# Minibinder substitutions against a bacterial DUF427 domain-containing protein

The target was a bacterial DUF427 domain-containing protein.

Target sequence: MEPLGRVTAHPSGVTLEKRYRAVWNGAVVAESTDTVVVDGNHYFPLAGVRMENLRASTSHTTCYWKGEASYYDVVVGDRVNKDAAWYYPDPSPAAARIKDRVAFWHGVKVESAEPSAK

Starting binder sequence: QRYRRELRQALRYFRLFLRDFQEFLENADEDSEEDRDQREKYEHQYRQHVIHIRELMRLIRAEQ

Here is the predicted structure of the unmutated complex.
């Protein structure tokens, strides 16, 4: 049983959730129906991220309006994609909506999936 | 109206970013893996700035 939000309204009121996933080296490393898009990048909530595929990095960058980004390596099996995920642990107020979310780049493919039938 | 102020600020940040990126390139060592990795991060930030600015311009046009 999938207890996803059931819409009991008539067919005109049915809501479909778009699902996104991040894929690298044959593995899905994040998946969610609740991403936030900022500057063309999907930010996945932590609950949708496979943390066993992430390894902390000491790399940082600073965005003038978002704040300081921290990075993870993406690890699948014995393959490592250095700094392929980033997040803002303490974003500026203007970027508050990406707090506690992770985005991917550097060969990690972010793609949509078909909505589930009903 | 509100997006015009945001666009002006985004352009100021982009100019500052470009100065930082140019300074990095003037001092970067092409044989350093660390500097090559940093260049890729600068290039990624460059694309983010462009997308941000383009979105603001789109929103301003949609207000008219």
């Amino acid at each position: 049983m999938e207890p996803l939000g059931r819409v009991t309204a008539h067919p005109s009121g049915v809501t479909l959730e778009k699902r996104y996933r991040a894929v690298w080296n044959g593995a899905v490393v994040a998946e969610s129906t609740d991403t936030v898009v900022v500057d063309g990048n999907h930010y996945f909530p932590l609950a949708g991220v496979r943390m066993e595929n992430l390894r902390a990095s000491t790399s940082h960058t600073t965005c003038y309006w978002k704040g300081e980004a921290s990075y993870y390596d993406v690890v699948v099996g014995d393959r490592v994609n250095k700094d392929a995920a980033w997040y803002y642990p303490d974003p500026s107020p203007a970027a508050a909506r990406i707090k506690d979310r992770v985005a991917f780049w550097h060969g990690v493919k972010v793609e949509s999936a078909e909505p589930s039938a009903k | 109206q509100r997006y015009r102020r945001e666009l002006r600020q985004a352009l100021r940040y982009f100019r500052l970013f470009l100065r930082d990126f140019q300074e990095f390139l003037e001092n970067a060592d092409e044989d350093s893996e660390e500097d090559r990795d940093q260049r890729e991060k600068y290039e990624h930030q460059y694309r983010q700035h462009v997308i941000h600015i383009r979105e603001l311009m789109r929103l301003i046009r949609a207000e008219q």

All structures and binding outcomes described here were predicted by computation, and none was measured.

Round 1. The substitution H44→T replaced a histidine in the binder's second helix that lay against the target's W86 and W105. Relative to the starting design, the variant probably bound far worse. T44 made no lasting contact and the binder shifted: its D20 lost a hydrogen bond to target Y64, its E40 left target W105 and H106, and its Y13 picked up target S92. A short, branched threonine presumably could not stand in for a flat ring against the tryptophans. H44 was retained.

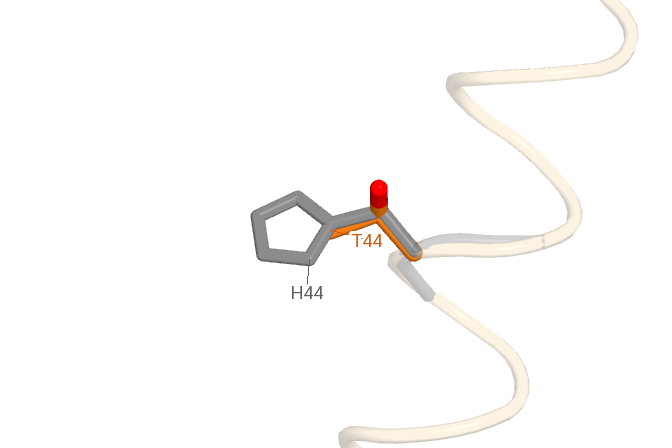
Close-up of H44→T with the old binder laid onto the new pose, the old side chain gray and the new one orange; target residues, blue in close-ups, are too distant to be drawn here. Only one of the repeated predictions is pictured each time, with dashes for its possible hydrogen bonds; a bond that most other predictions lack is treated as absent in the text.

Round 2. Y3→F + I51→V changed a first-helix tyrosine with no stable target contact and a second-helix isoleucine that rested on the target's loop residues D39 and G40. Checked in silico, the pair looked like an upgrade. F3 also stayed off the target, while V51 kept D39 and gave up G40. The smaller valine may have fitted the loop more comfortably, but the contacts did not explain the gain, and neither substitution was tested alone. Both were carried forward in the new best design so far.

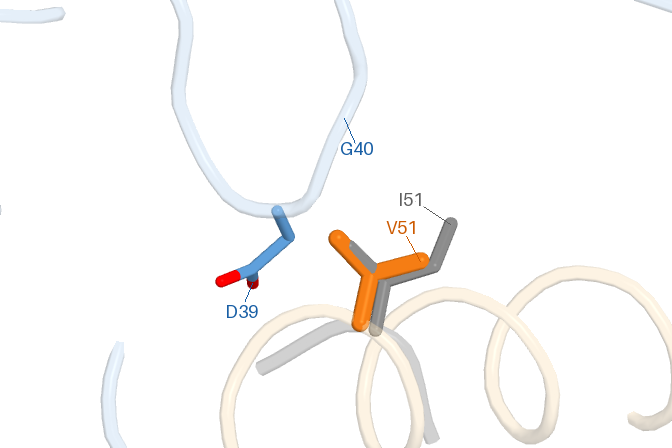
Close-up of I51→V with target residues D39 and G40.

Round 3. Q45→H + H52→V altered two polar residues in the second helix. Q45 had hydrogen-bonded to the backbone of target T62, and H52 had lain against target D39 and W65, with a hydrogen bond to D39. Under these substitutions, the interface was predicted to become weaker than in the best design so far. H45 touched and hydrogen-bonded to target T61 instead, while V52 merely rested on D39. Valine's side chain cannot form hydrogen bonds, which offered a plausible cause, although the change at position 45 could also have contributed. Neither was kept.

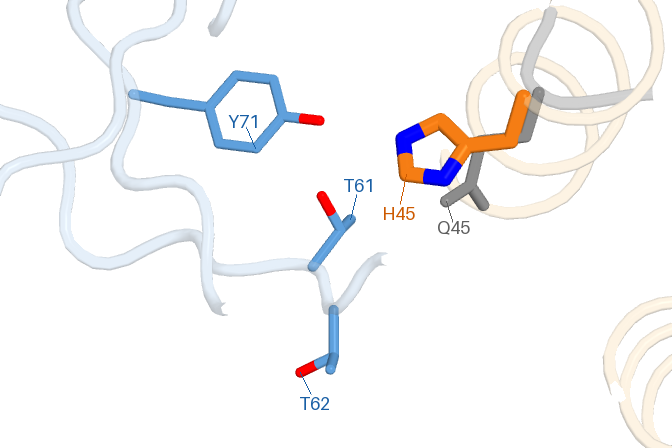
Close-up of Q45→H with target residues T61, T62 and Y71, the old binder laid onto the new pose.

Round 4. In E40→L + Q48→H, the original glutamate had leaned on target W105 and hydrogen-bonded to target H106, and the glutamine had rested on target D39. When the pair was introduced, the modelled complex was much weaker. L40 kept W105 but lost the bond to H106, whereas H48 kept D39, reached target W86 and hydrogen-bonded to target N41. The added contacts apparently could not offset the cost, part of which may have come from leaving H106 without its polar partner. The pair was dropped.

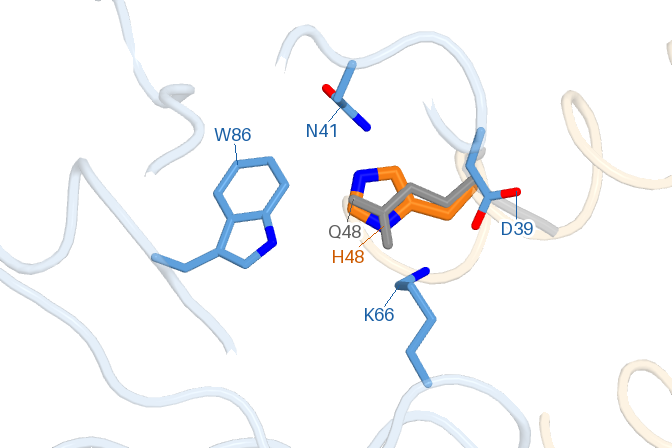
Close-up of Q48→H with target residues D39, N41, K66 and W86.

Round 5. L16→V shortened a first-helix leucine that sat against Y64, in a loop of the target. Relative to the best design so far, it was predicted to bind far worse. V16 no longer held Y64, and the neighbouring binder residue F17 lost that tyrosine too. Valine has less reach than leucine and branches next to the backbone, which suits a helix less well, so either property could have loosened this patch. L16 stayed.

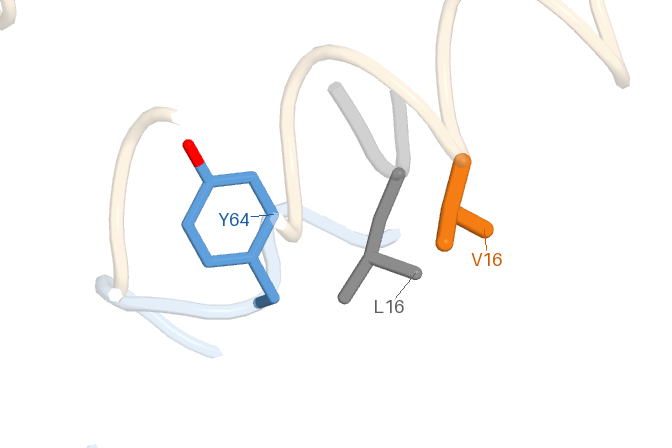
Close-up of L16→V with target residue Y64.

Round 6. Q48→H was tried alone, again replacing the glutamine that rested on target D39. In silico, it looked like a downgrade. As in round 4, H48 touched target D39 and W86 and hydrogen-bonded to target N41, so the contacts gave no evident reason for the decline. A rigid ring may have been harder to accommodate than a flexible amide. The loss was milder than in round 4, which suggested that E40→L had done harm of its own there. Q48 was retained.

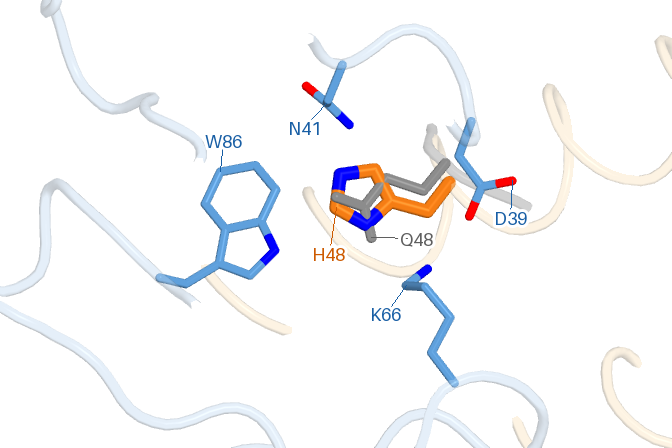
Close-up of Q48→H as a single substitution, with target residues D39, N41, K66 and W86.

Round 7. D20→Q exchanged the first-helix aspartate that hydrogen-bonded to target Y64 for a longer, neutral amide. Under this substitution, the computed interface became much weaker. Q20 had no stable partner, the binder's L16 and F17 lost Y64, and its Y13 lost target W65, although its H49 now touched Y64. The short carboxylate may have held the tyrosine where the nearby hydrophobic side chains could meet it. The substitution was discarded.

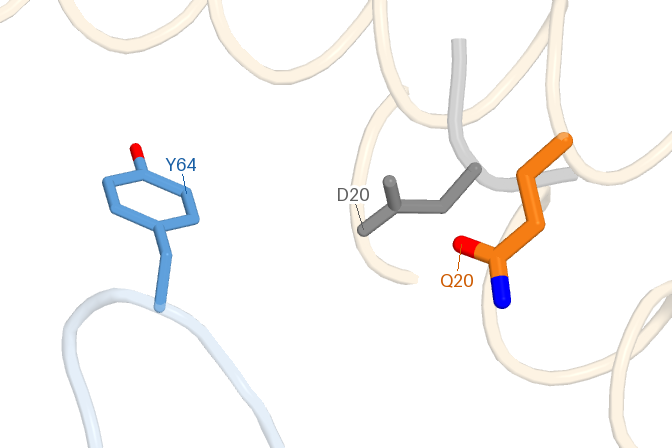
Close-up of D20→Q with target residue Y64.

Round 8. L16→F + D20→A changed both the leucine that lay against target Y64 and the aspartate that hydrogen-bonded to it. With both introduced, the predicted complex was far weaker. Neither new residue engaged the target. The binder's Y13 lost target W65, its F17 lost Y64, and its Q45 lost the bond to target T62. In exchange, its Q9 and H49 met Y64 and its Q48 bonded to target N41. The resemblance to round 7 pointed to the missing aspartate, though the bulkier phenylalanine could have shared the blame. Neither was kept.

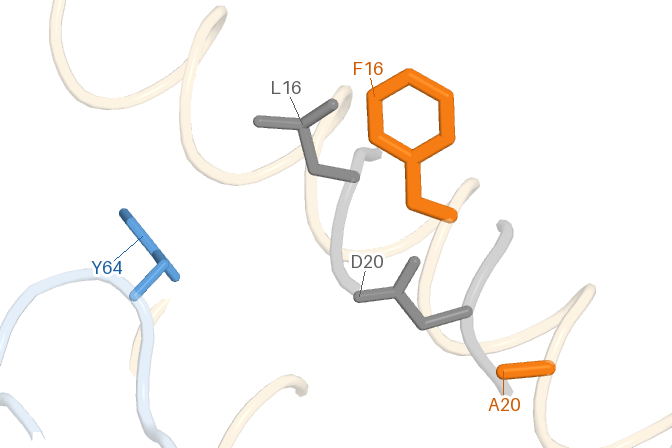
Close-up of L16→F + D20→A with target residue Y64.

Round 9. L16→N + Q38→M replaced the same leucine beside target Y64, along with a second-helix glutamine that had no lasting target contact. Relative to the best design so far, the variant probably bound about the same. N16 still lay against Y64, and M38 only grazed target H60 and T61. Asparagine branches at the same carbon as leucine and has a similar outline, so shape may have mattered more here than hydrophobicity. Compensation by M38 could not be excluded. The pair was not adopted.

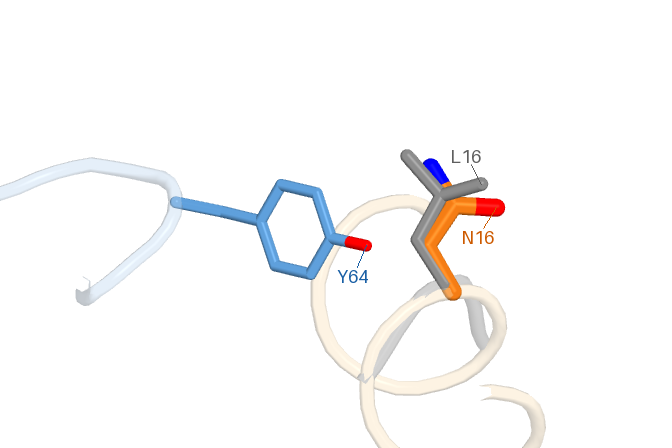
Close-up of L16→N with target residue Y64.

Round 10. D37→A + K41→S removed two charges from the second helix. D37 had formed a salt bridge with target K82, while K41 had stretched along target T61, Y71, D83 and W105 and paired with the charge of D83. Checked computationally, this looked like a large downgrade. A37 made no lasting contact, S41 only brushed T61, and the binder moved. Its Y13 lost target W65 and its L16 and F17 lost target Y64, while its Q9, H44 and Q45 met target Y64, Y71 and T61, respectively. The small side chains probably left too much surface uncovered, but this could not be separated from the loss of the salt bridges. Both were dropped.

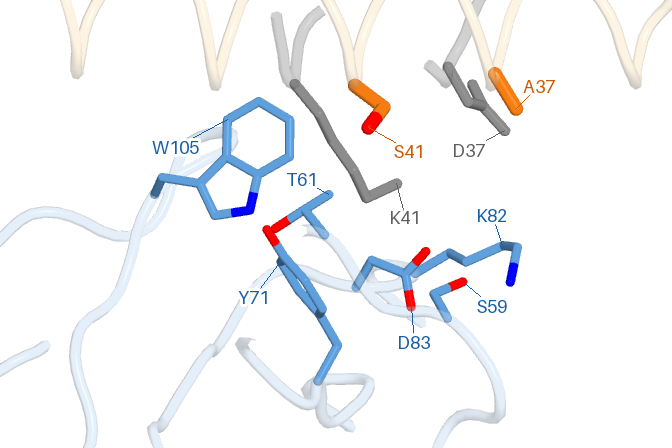
Close-up of D37→A + K41→S with target residues S59, T61, Y71, K82, D83 and W105.

Round 11. R19→Y + E40→R replaced a first-helix arginine that skimmed target Y64 and the glutamate that met target W105 and H106. Under these substitutions, the interface was expected to become far weaker. The variant could not be placed reliably on the target, so its contacts were unknown. Reversing the charge beside H106 was a plausible cause, since arginine cannot accept a hydrogen bond as glutamate does, but the tyrosine's part was untested. Neither was kept.

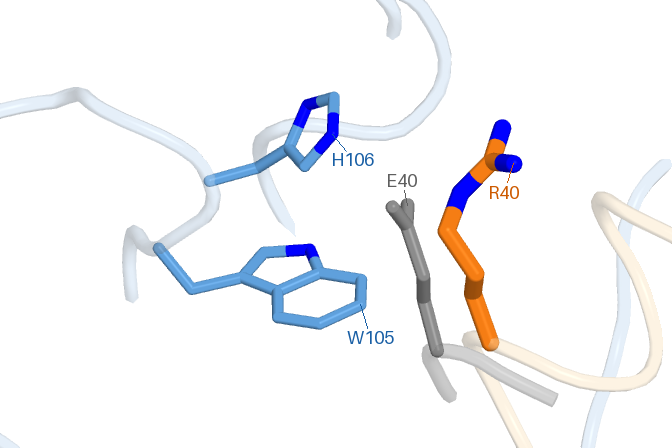
Close-up of E40→R with target residues W105 and H106.

Round 12. K41→M put an uncharged chain in place of the lysine that lay along target T61, Y71, D83 and W105 and formed a salt bridge with D83. When it was introduced, the modelled complex was tighter. M41 kept T61, Y71 and D83, without the salt bridge or W105. The binder's E40 settled against target H106, its H44 reached Y71 and its Q9 reached target Y64, while its L16 and F17 left Y64 and its Y13 left target W65. The lysine's value had probably lain in its long hydrocarbon stem, and methionine offered a similar shape without the cost of partly burying a charge. M41 was carried forward, joining F3 and V51 in the best design so far.

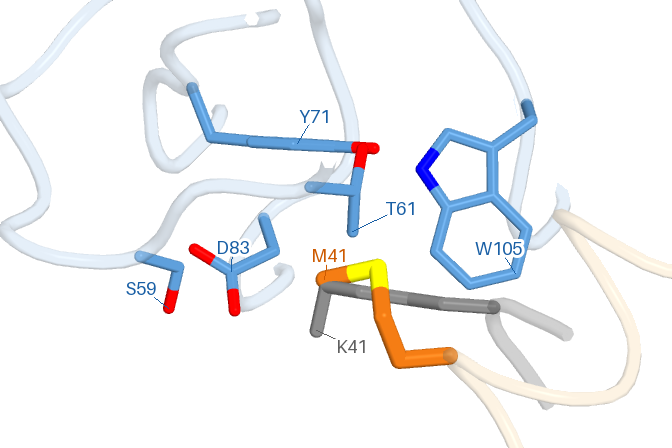
Close-up of K41→M with target residues S59, T61, Y71, D83 and W105.

Round 13. M41→F swapped that methionine, which touched target T61, Y71 and D83, for an aromatic residue. Relative to the best design so far, predicted binding was far worse. F41 kept all those partners and added target S59 and W105, so lost contacts were not the explanation. The site may have needed a slender, flexible chain that could follow its surface, which a broad, rigid ring could not do. M41 stayed.

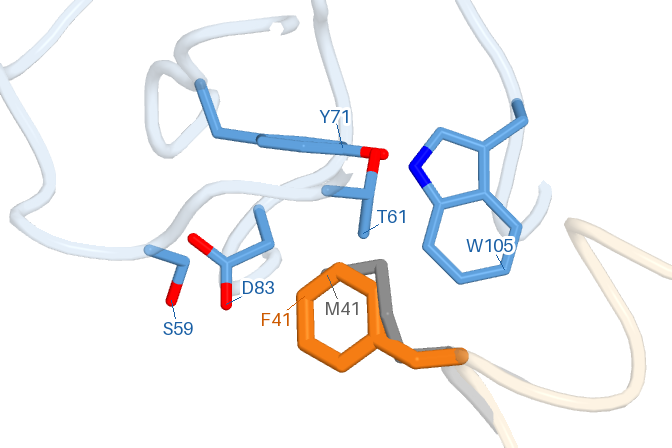
Close-up of M41→F with target residues S59, T61, Y71, D83 and W105.

Round 14. A10→F + H52→Y enlarged a first-helix alanine that just reached target Y64 and the histidine that by then touched and hydrogen-bonded to both D39 and W65 of the target. In silico, the pair looked like a severe downgrade. No trustworthy arrangement of the complex emerged. Tyrosine may have been too long to reproduce the histidine's hydrogen bonds, or phenylalanine may have crowded the space around position 10. Both were discarded.

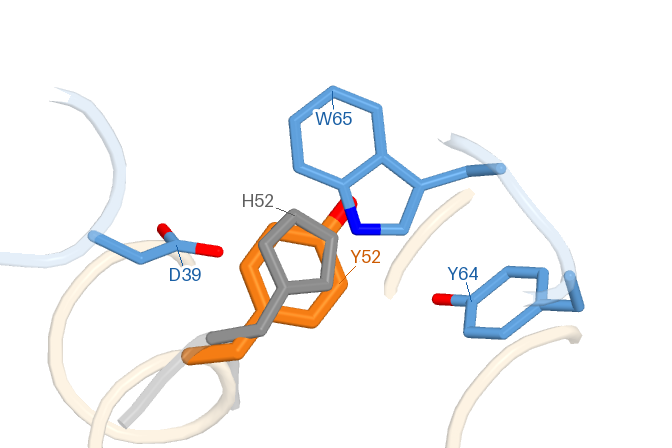
Close-up of H52→Y with target residues D39, Y64 and W65, the variant laid onto the earlier design's pose.

Round 15. E40→S + Q48→T shortened two polar side chains. In the best design so far, E40 touched and hydrogen-bonded to target H106, and Q48 hydrogen-bonded to target N41. Under the pair, the interface was predicted to become much weaker. S40 only brushed target W105 and H106, and T48 had just a glancing contact with target K66. Both hydroxyl groups were probably too close to the helix to reach the old hydrogen-bond partners, though the share of each was unknown. Neither was kept.

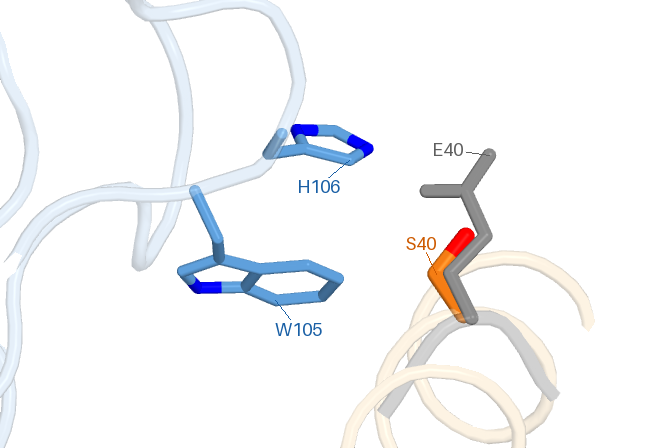
Close-up of E40→S with target residues W105 and H106.

Round 16. E6→L placed a hydrophobic residue early in the first helix, where the glutamate had only grazed target Y64. When it was introduced, the computed complex was essentially no different in strength. L6 had no stable target contact, which suggested that the position lay too far toward the edge to matter much. E6 was retained.

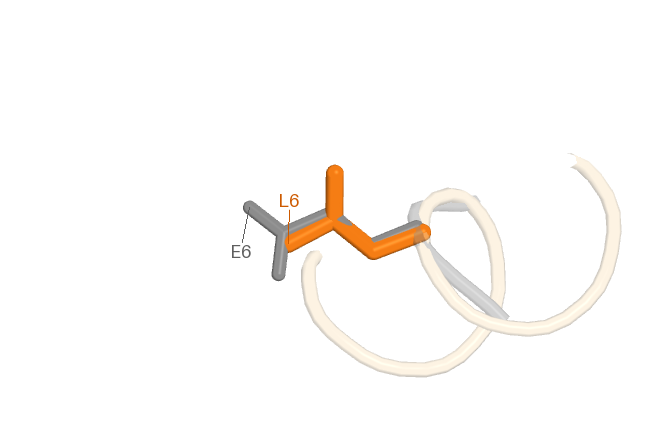
Close-up of E6→L, with no target residue near enough to be drawn.

Round 17. Q48→Y + E55→D replaced the glutamine bonded to target N41 and a second-helix glutamate that skimmed target D39. Relative to the best design so far, the variant probably bound far worse. Its placement was too uncertain for contacts to be assigned. A large ring at position 48 may have been hard to fit, in line with the histidine in round 6, but an effect of D55 could not be ruled out. The pair was dropped.

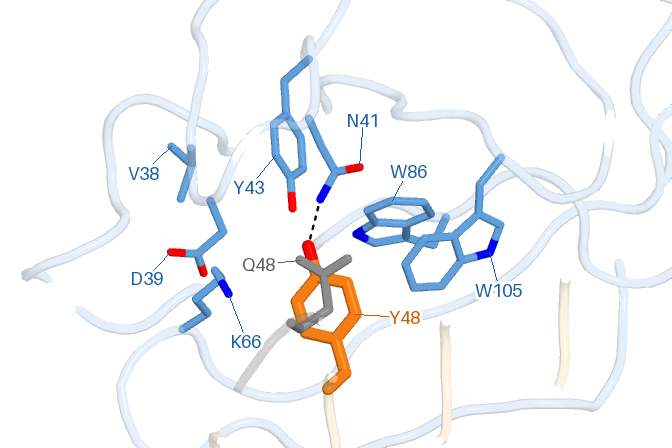
Close-up of Q48→Y with target residues including D39, N41, K66, W86 and W105.

Round 18. E6→Y put an aromatic ring in place of the glutamate at the fringe of target Y64. Checked in silico, it looked like a wash. Y6 likewise only grazed Y64, and a new hydrogen bond from the binder's H52 to Y64 brought no clear benefit. As with leucine, the position seemed to contribute little, and the substitution was not adopted.

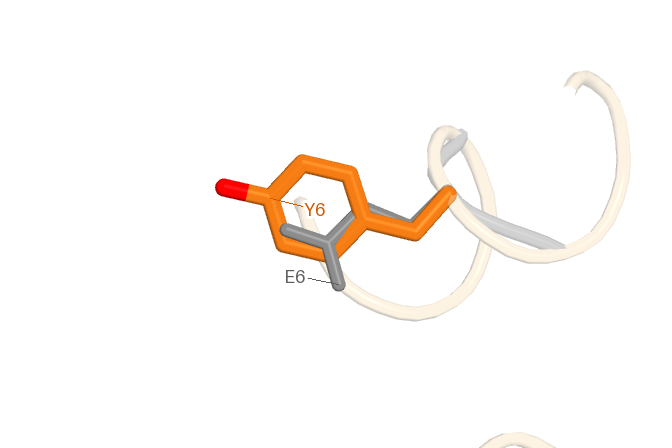
Close-up of E6→Y with the old binder laid onto the new pose and no target residue near enough to be drawn.

The best design overall came from round 12 and carried Y3→F + K41→M + I51→V. It was predicted to bind far better than the starting design, and its interface was modelled with confidence.

Final binder sequence: QRFRRELRQALRYFRLFLRDFQEFLENADEDSEEDRDQREMYEHQYRQHVVHIRELMRLIRAEQ

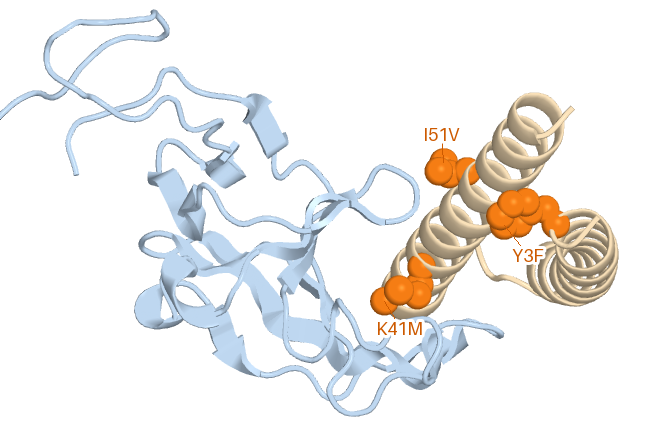
The whole final complex, with the target pale blue, the binder pale orange and the side chains that differ from the start shown as orange spheres.

The predictions favored an interface carried mainly by the binder's second helix. Position 41 did best with a long, flexible, uncharged methionine against target T61, Y71 and D83, and position 44 with a histidine ring against target Y71, W86 and W105. Around these, they favored polar side chains able to reach their hydrogen-bond partners: E40 for target H106, Q48 for target N41, and H52 for target D39 and W65. The evidence for E40 and H52 came only from paired substitutions, as did that for V51 beside target D39. The binder's D37 and Q45 completed this face, against target K82 and T61.

On the first helix, the predictions favored keeping side chains against target Y64, a role filled in the end by Q9 and Y13. Before M41 was introduced, they also favored aspartate at position 20 and a leucine-like shape at position 16, while position 6 later tolerated both replacements tried. The changes to avoid were shortening the central contact residues, placing rings at positions 41 or 48, and probably removing the hydrogen-bonding groups at positions 40 and 52. Extra contacts alone did not improve predicted binding, and the fit of each side chain's length and shape appeared to matter more.